# Mutating a minibinder against a DUF2240 domain-containing protein

The target is a DUF2240 domain-containing protein from unclassified Thermoplasmata, possibly just one domain of it.

Target sequence: MPSEAEIIIAFIFKRSGKVELSFSEMYLTLSMDLKWFTPDNAKKFINNALKQQLLFKKAEVLRPGFEINKINVPFGFNPAGKNLYKDEKKPTEISIFDEIVEKISRKNRIKKEDIYEKIKKIEQEKNINSDVATLLVFKEFGINLEKFYEKIEIK

Starting minibinder: PSERERERLRRRDARSDRFFEAYRRLLAADPDRAATPEQRAQVLRSGLGLLRLVDRAERAGQDGAAEVLEELLRDVEEEIERLRRS

Here is the predicted structure of the unmutated complex.
């Protein structure tokens, strides 16, 4: 019986019709399109999948580490995303960031996908982690940053 | 400690001294034109949080993150100065 992680990966690649996906394509699909994970938990899912060799990174794209066509995705499949990563981080921290992105999206009439792409662009341009890049985007939209400094992870 | 660690500590201490000097000037400002207690508390918490994060980023060797966080600290210091002059 395939693992839940294998089913998730097979679903994403079958849904896209692509044989390779960028890291951002995958985590945005998991978090924004499917809403199975928060952005941080989606990134953790992908990194754990790489560690377990369920994904392979080549250049800047990810490939499945197994034959996805042999995986039957159950009808109505809805993974227990928090079961995979519910104890790794406080759910409240993740929920707060996603809530604020949602508020920025509604207030400024900007798609959430565009806000996350802006975060990714800053992350790449400044070579910083996503938490610090998120602070910069929140500041741009007038969000008070004070309450997030205790929640920022610097490895 | 190594010379690199001593230099890091000197930078940490200088950042702290600069922030608290700005904050003390805010507290000494004219009470009739002073920032509200809430505004003062907010900039203090922001500064304390950022001082800790810059130090942590430097200890982790993440120079890009340290630079960004220090810019955010400078923005808080500019807000302190704005509040002092208001």
């Amino acid at each position: 019986m395939p693992s839940e992680a294998e089913i998730i990966i097979a679903f994403i690649f079958k849904r896209s019709g692509k044989v390779e996906l960028s890291f951002s394509e995958m985590y945005l699909t998991l978090s924004m399109d499917l809403k199975w994970f928060t952005p941080d938990n989606a990134k953790k899912f992908i990194n754990n999948a790489l560690k377990q060799q369920l994904l392979f990174k080549k250049a800047e794209v990810l490939r499945p580490g197994f034959e996805i066509n042999k995986i039957n995705v159950p009808f109505g499949f809805n993974p227990a995303g928090k079961n995979l990563y519910k104890d790794e981080k406080k759910p409240t921290e993740i929920s707060i960031f996603d809530e604020i992105v949602e508020k920025i999206s509604r207030k400024n009439r900007i798609k959430k996908e565009d806000i996350y792409e802006k975060i990714k662009k800053i992350e790449q341009e400044k070579n910083i982690n996503s938490d610090v890049a998120t602070l910069l985007v929140f500041k741009e939209f007038g969000i008070n940053l004070e309450k997030f400094y205790e929640k920022i992870e610097i490895k | 400690p190594s010379e690199r660690e001593r230099e890091r500590l000197r930078r940490r201490d200088a950042r702290s001294d600069r922030f608290f000097e700005a904050y003390r000037r805010l507290l000494a400002a004219d009470p009739d034109r002073a920032a509200t207690p809430e505004q003062r508390a907010q900039v203090l918490r922001s500064g304390l949080g950022l001082l800790r994060l810059v130090d942590r980023a430097e200890r982790a060797g993440q120079d890009g993150a340290a630079e960004v966080l220090e810019e955010l600290l400078r923005d808080v210091e500019e807000e302190i100065e704005r509040l002092r002059r208001s």

All the structures and outcomes here are predicted by computation, and none has been measured in an experiment.

## L72I

The first candidate carries L72I. The binder's Leu72, on helix 3, lies against the target's Leu135, Lys139 and Leu145.

Predicted binding is essentially unchanged, so the starting design remains the parent. Ile72 keeps only Leu145, which suggests that leucine's other contacts contribute little.

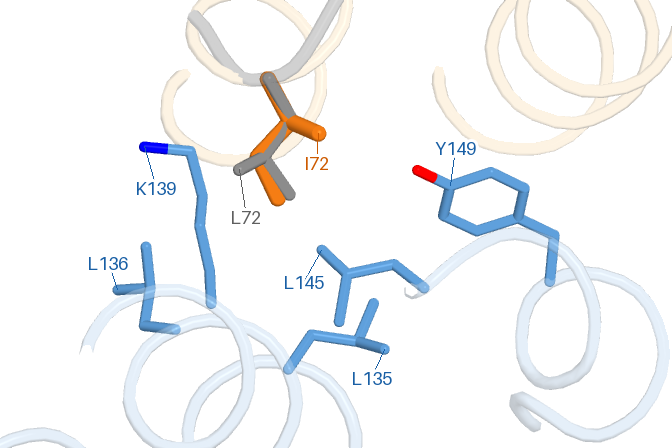
L72I beside the target's Leu135, Leu136, Lys139, Leu145 and Tyr149, with the old side chain gray, the new one orange and target residues blue. Throughout, dashed lines are the polar contacts of just the one model drawn; the text counts only contacts that most of the models share.

## G49T

G49T adds a side chain on binder helix 2, where Gly49 only grazes the target's Tyr149.

The mutation is predicted to be beneficial and is carried forward. Thr49 meets the target's Tyr149 and Glu150, and the binder's Ser46 and Leu72 now reach that tyrosine too. Some contacts go, including the salt bridge from binder Arg45 to target Glu146. Threonine probably fills a space that glycine leaves empty beside the aromatic ring.

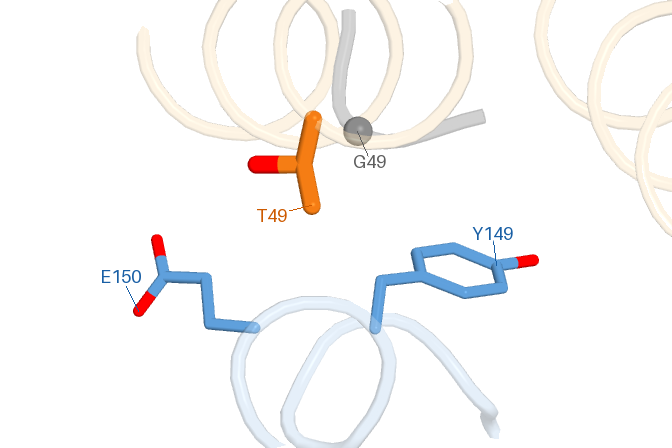
G49T with the target's Tyr149 and Glu150.

## A65T

On binder helix 3, A65T replaces an alanine that brushes the target's Ile128 and Val132.

Predicted binding improves, making this candidate the parent. Thr65 rests against the target's Asn129 and hydrogen-bonds to its backbone. The pose shifts, bringing binder Val68 onto target Ile128 and taking binder Leu72 off target Leu135. Loops often leave backbone groups free to pair, so a short polar side chain plausibly makes a good anchor here.

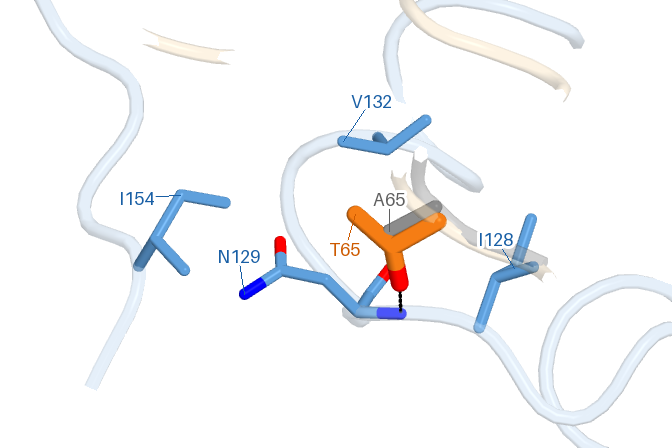
A65T among the target's Ile128, Asn129, Val132 and Ile154.

## L48V and S86A

This candidate combines L48V on helix 2 with S86A at the binder's C-terminus. Neither original residue has a consistent contact with the target.

The pair is predicted to be neutral, and the parent stays. In a shifted pose, Val48 touches the target's Gln53 and Phe56, away from the main site, while Ala86 remains uninvolved. The new contacts bring no evident net benefit.

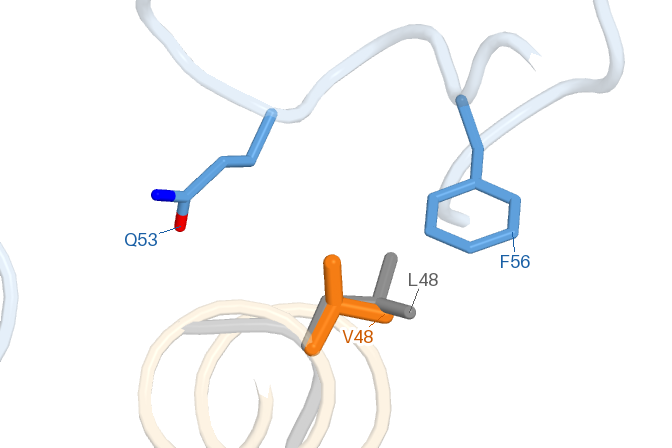
L48V near the target's Gln53 and Phe56, with the old binder laid onto the new pose.

## L50Y and D75M

L50Y alters a helix 2 leucine that leans on the target's Tyr149. Alongside it, D75M removes a helix 3 aspartate that forms a salt bridge with the target's Lys139.

The candidate is predicted to bind far worse and is dropped. It has no reliable pose from which to read contacts. A bulky ring at 50 or the lost charge pair at 75 could be responsible, and this candidate cannot separate them.

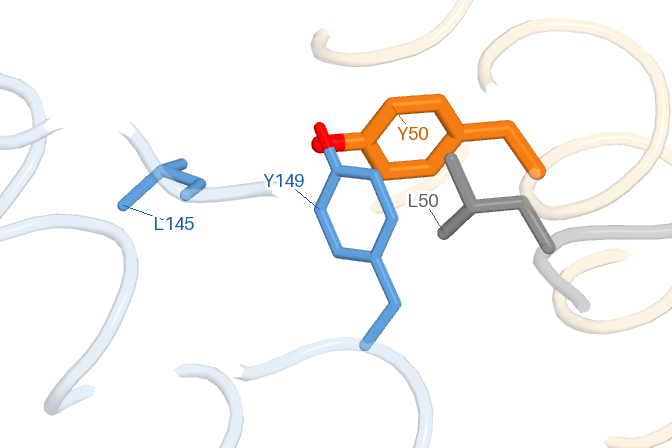
L50Y with the target's Leu145 and Tyr149.

## A60R

A60R puts a long, charged side chain on binder helix 2, where Ala60 just skims the target's C-terminal Ile154 and Lys155.

Predicted binding stays about level, and the mutation is not kept. The pose shifts, and Arg60 lies along Lys155 and hydrogen-bonds to its backbone. A bond to a flexible, exposed chain end may be worth little in competition with water.

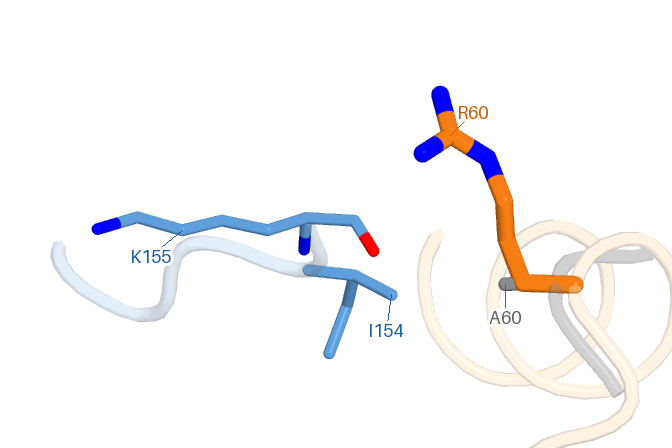
A60R beside the target's Ile154 and Lys155.

## L50F

L50F swaps the binder's Leu50, which contacts the target's Tyr149, for an aromatic residue.

Predicted binding is sharply reduced, so the parent stands. Phe50 still touches Tyr149, but the binder moves. Its Arg45 and Thr49 come off target Glu150, and its Arg56 loses a hydrogen bond to the backbone of target Ile154. A restored salt bridge from Arg45 to target Glu146 and a contact between binder Leu72 and target Lys139 do not compensate. The ring seems too bulky to let helix 2 sit as before, which may also apply to Tyr50.

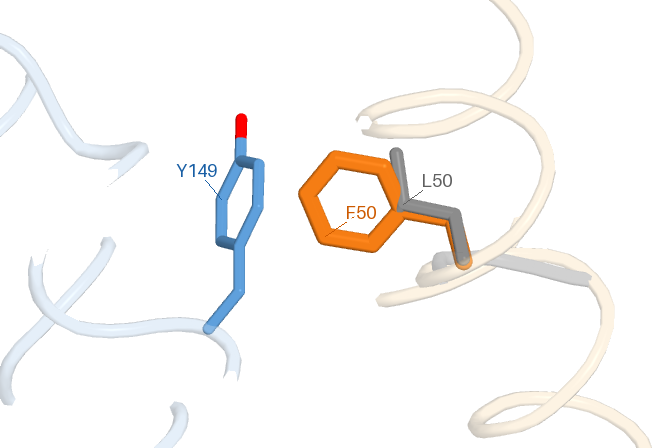
L50F against the target's Tyr149, with the old binder laid onto the new pose.

## L50I

L50I replaces the same binder leucine, next to the target's Tyr149, with its isomer.

This mutation is predicted to be neutral and is left behind. Ile50 holds the tyrosine contact, and a shift in pose brings binder Leu53 onto target Ile154. The position appears to accept different branching as long as the side chain stays aliphatic and of similar size.

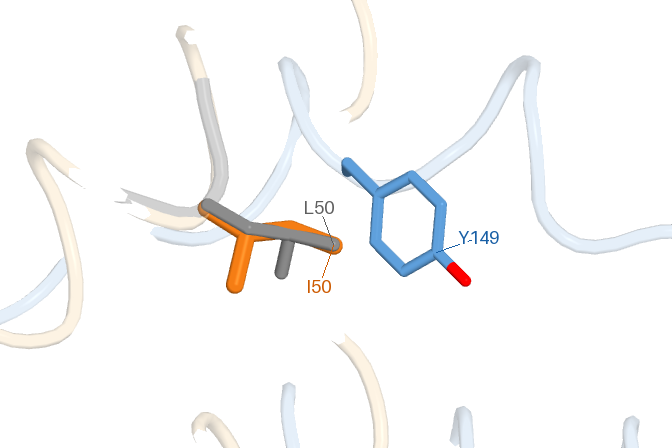
L50I against the target's Tyr149.

## T49V

T49V exchanges a hydroxyl for a methyl at the binder's Thr49, which sits against the target's Tyr149 and Glu150.

The candidate is predicted to bind about as well as the parent, which keeps its threonine. Val49 touches both target residues, although the pose shifts and binder Arg45 stops packing against Glu150. Because valine and threonine have nearly the same shape, the earlier gain over glycine likely comes from filling space, with no need for the hydroxyl.

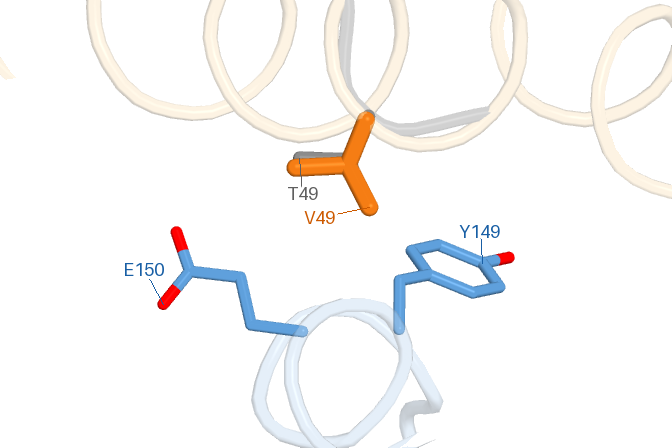
T49V with the target's Tyr149 and Glu150, the old binder laid onto the new pose.

## L69D

L69D introduces a negative charge on binder helix 3, where Leu69 contacts the target's Val132.

The mutation is predicted to be strongly deleterious and is discarded. No dependable pose emerges. The likely problem is that a carboxylate must give up water to sit against a hydrophobic surface that offers it no partner.

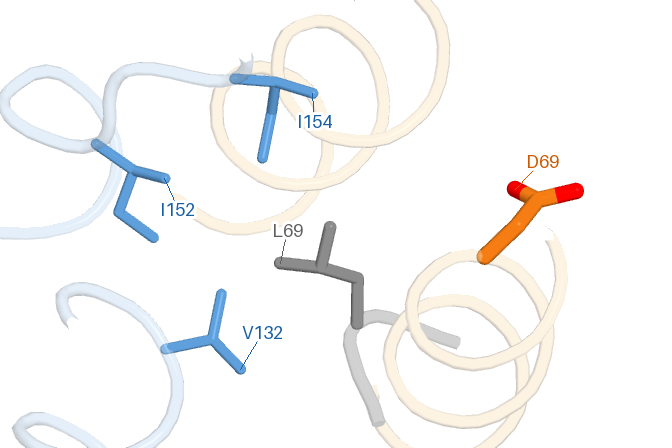
L69D near the target's Val132, Ile152 and Ile154, with the variant laid onto the earlier design's pose.

## A57M and L72V

A57M enlarges a binder alanine on helix 2 that hardly reaches the target's Ile154. L72V shortens the binder's Leu72, which in this parent contacts the target's Tyr149.

Together they greatly reduce predicted binding, and neither is kept. The complex has no trustworthy pose. Methionine might crowd the interface or valine might leave a cavity, but neither mutation is tried alone.

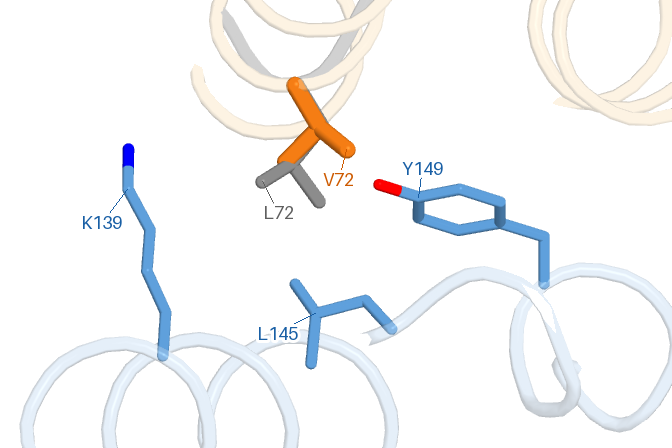
L72V near the target's Lys139, Leu145 and Tyr149, with the variant laid onto the earlier design's pose.

## L69N

L69N places an uncharged amide where the binder's Leu69 meets the target's Val132.

This candidate is predicted to bind much worse, so leucine stays. As with aspartate, the binder finds no convincing pose, and charge alone therefore cannot explain both results. Both replacements are polar and less suited to a helix than leucine, so they may cost hydrophobic packing, helix stability or both.

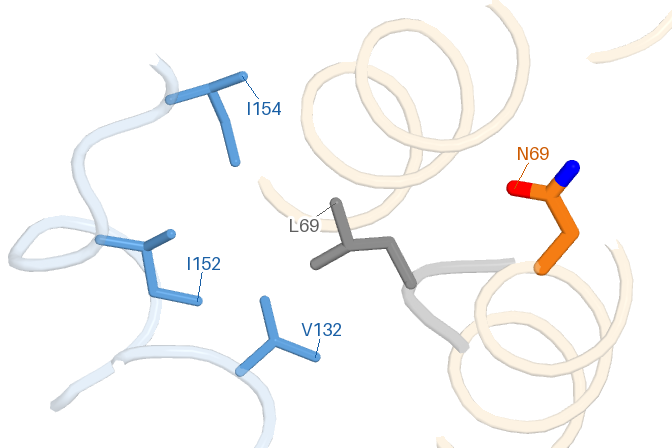
L69N near the target's Val132, Ile152 and Ile154, with the variant laid onto the earlier design's pose.

## L48V and L72F

Here L48V, at a binder position with no regular target contact, accompanies L72F, which replaces the leucine touching the target's Tyr149.

Predicted binding is improved, and both mutations pass into the new parent. In a shifted pose, Phe72 spans the target's Leu135, Leu136, Leu145 and Tyr149, while Val48 has no lasting contact. A broad ring would suit this hydrophobic patch, and L48V made no difference when paired with S86A. Still, L72F is never tried alone, so the gain belongs to the pair.

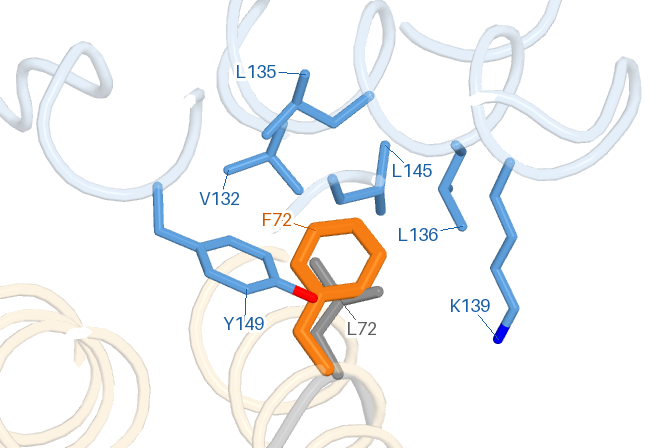
L72F among the target's Val132, Leu135, Leu136, Lys139, Leu145 and Tyr149.

## G64L

G64L adds a large side chain near the start of binder helix 3, where Gly64 lightly touches the target's Lys126 and Ile128.

Predicted binding falls steeply, and the glycine is retained. Leu64 finds no stable partner and the pose shifts. The binder's Arg45 loses its salt bridge to target Glu150, its Val68 leaves target Ile128, and its Val76 leaves target Tyr149. Glycine may permit a close approach or a backbone conformation that leucine cannot, though the contacts do not settle the cause.

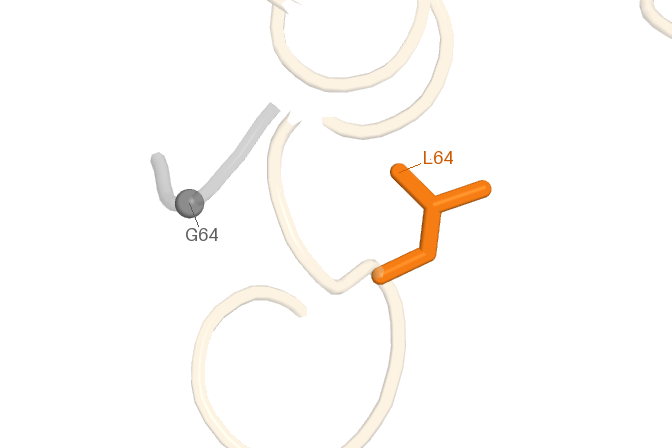
L64 replacing glycine (G64L), with the old binder laid onto the new pose and no target residue close enough to draw.

## E71D

E71D shortens the binder's Glu71, on helix 3, which forms a salt bridge with the target's Lys139.

Predicted binding hardly changes, and the parent stays. Asp71 no longer makes a steady target contact. The bridge seems dispensable, perhaps because the binder's Asp75 also pairs with that lysine.

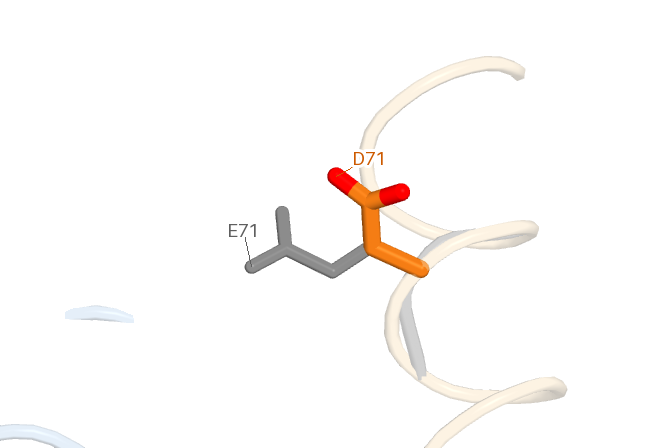
E71D, with the old binder laid onto the new pose and no target residue close enough to draw.

## L50F with Val48 and Phe72

L50F is now made in the parent carrying Val48 and Phe72, where the binder's Leu50 still contacts the target's Tyr149.

It is predicted to be strongly deleterious here too and is not kept. Phe50 touches Tyr149, but binder Phe72 loses that tyrosine and meets target Lys139 instead. The binder's Arg45 and Thr49 also part from target Glu150. Seen in both parents, this disruption suggests that a ring at 50 crowds the packing around Tyr149.

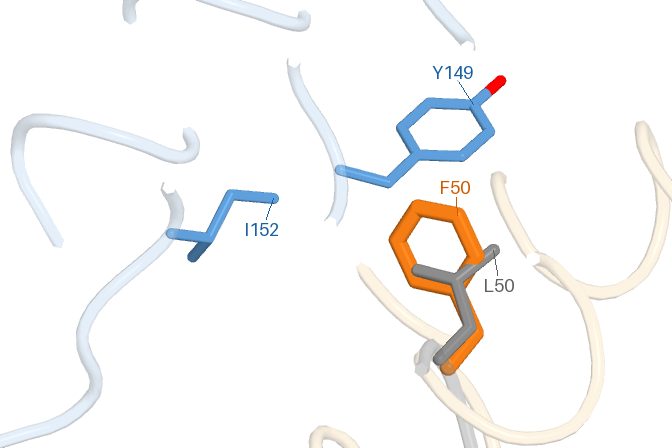
L50F beside the target's Tyr149 and Ile152.

## The resulting design

The best design carries L48V, G49T, A65T and L72F. It is predicted to bind far better than the start, with a confidently modelled interface.

Final sequence: PSERERERLRRRDARSDRFFEAYRRLLAADPDRAATPEQRAQVLRSGVTLLRLVDRAERAGQDGTAEVLEEFLRDVEEEIERLRRS

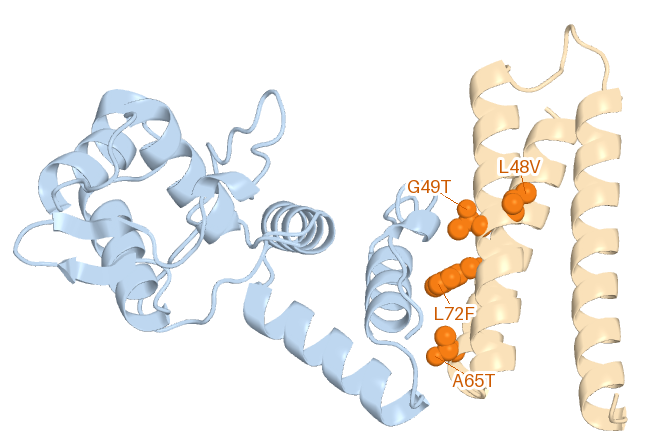
The whole final complex, with the target pale blue, the binder pale orange and side chains that differ from the start as orange spheres.

## What this target wants from a binder

The predictions favor close packing around the target's Tyr149, which the binder surrounds with Ser46, Thr49, Leu50, Phe72 and Val76. Position 49 suits a small branched side chain, threonine or valine, and position 50 suits leucine or isoleucine. Phenylalanine at 72, favored in combination with Val48, extends this packing across the target's Leu135, Leu136 and Leu145.

Along binder helix 3, the models favor threonine at 65 to pair with the target's Asn129 backbone, and leucine at 69 against the target's Val132. Binder Val68 shares that hydrophobic surface, while binder Leu53 and Arg56 cover the target's Ile152 and Ile154, though these positions are untested. At the edges, an added backbone bond from position 60 or a lost salt bridge from 71 makes little predicted difference.

The predictions argue against an aromatic ring at binder position 50, polar residues at 69 and leucine in place of Gly64. They also disfavor A57M with L72V and L50Y with D75M, without showing what each mutation in those pairs costs alone.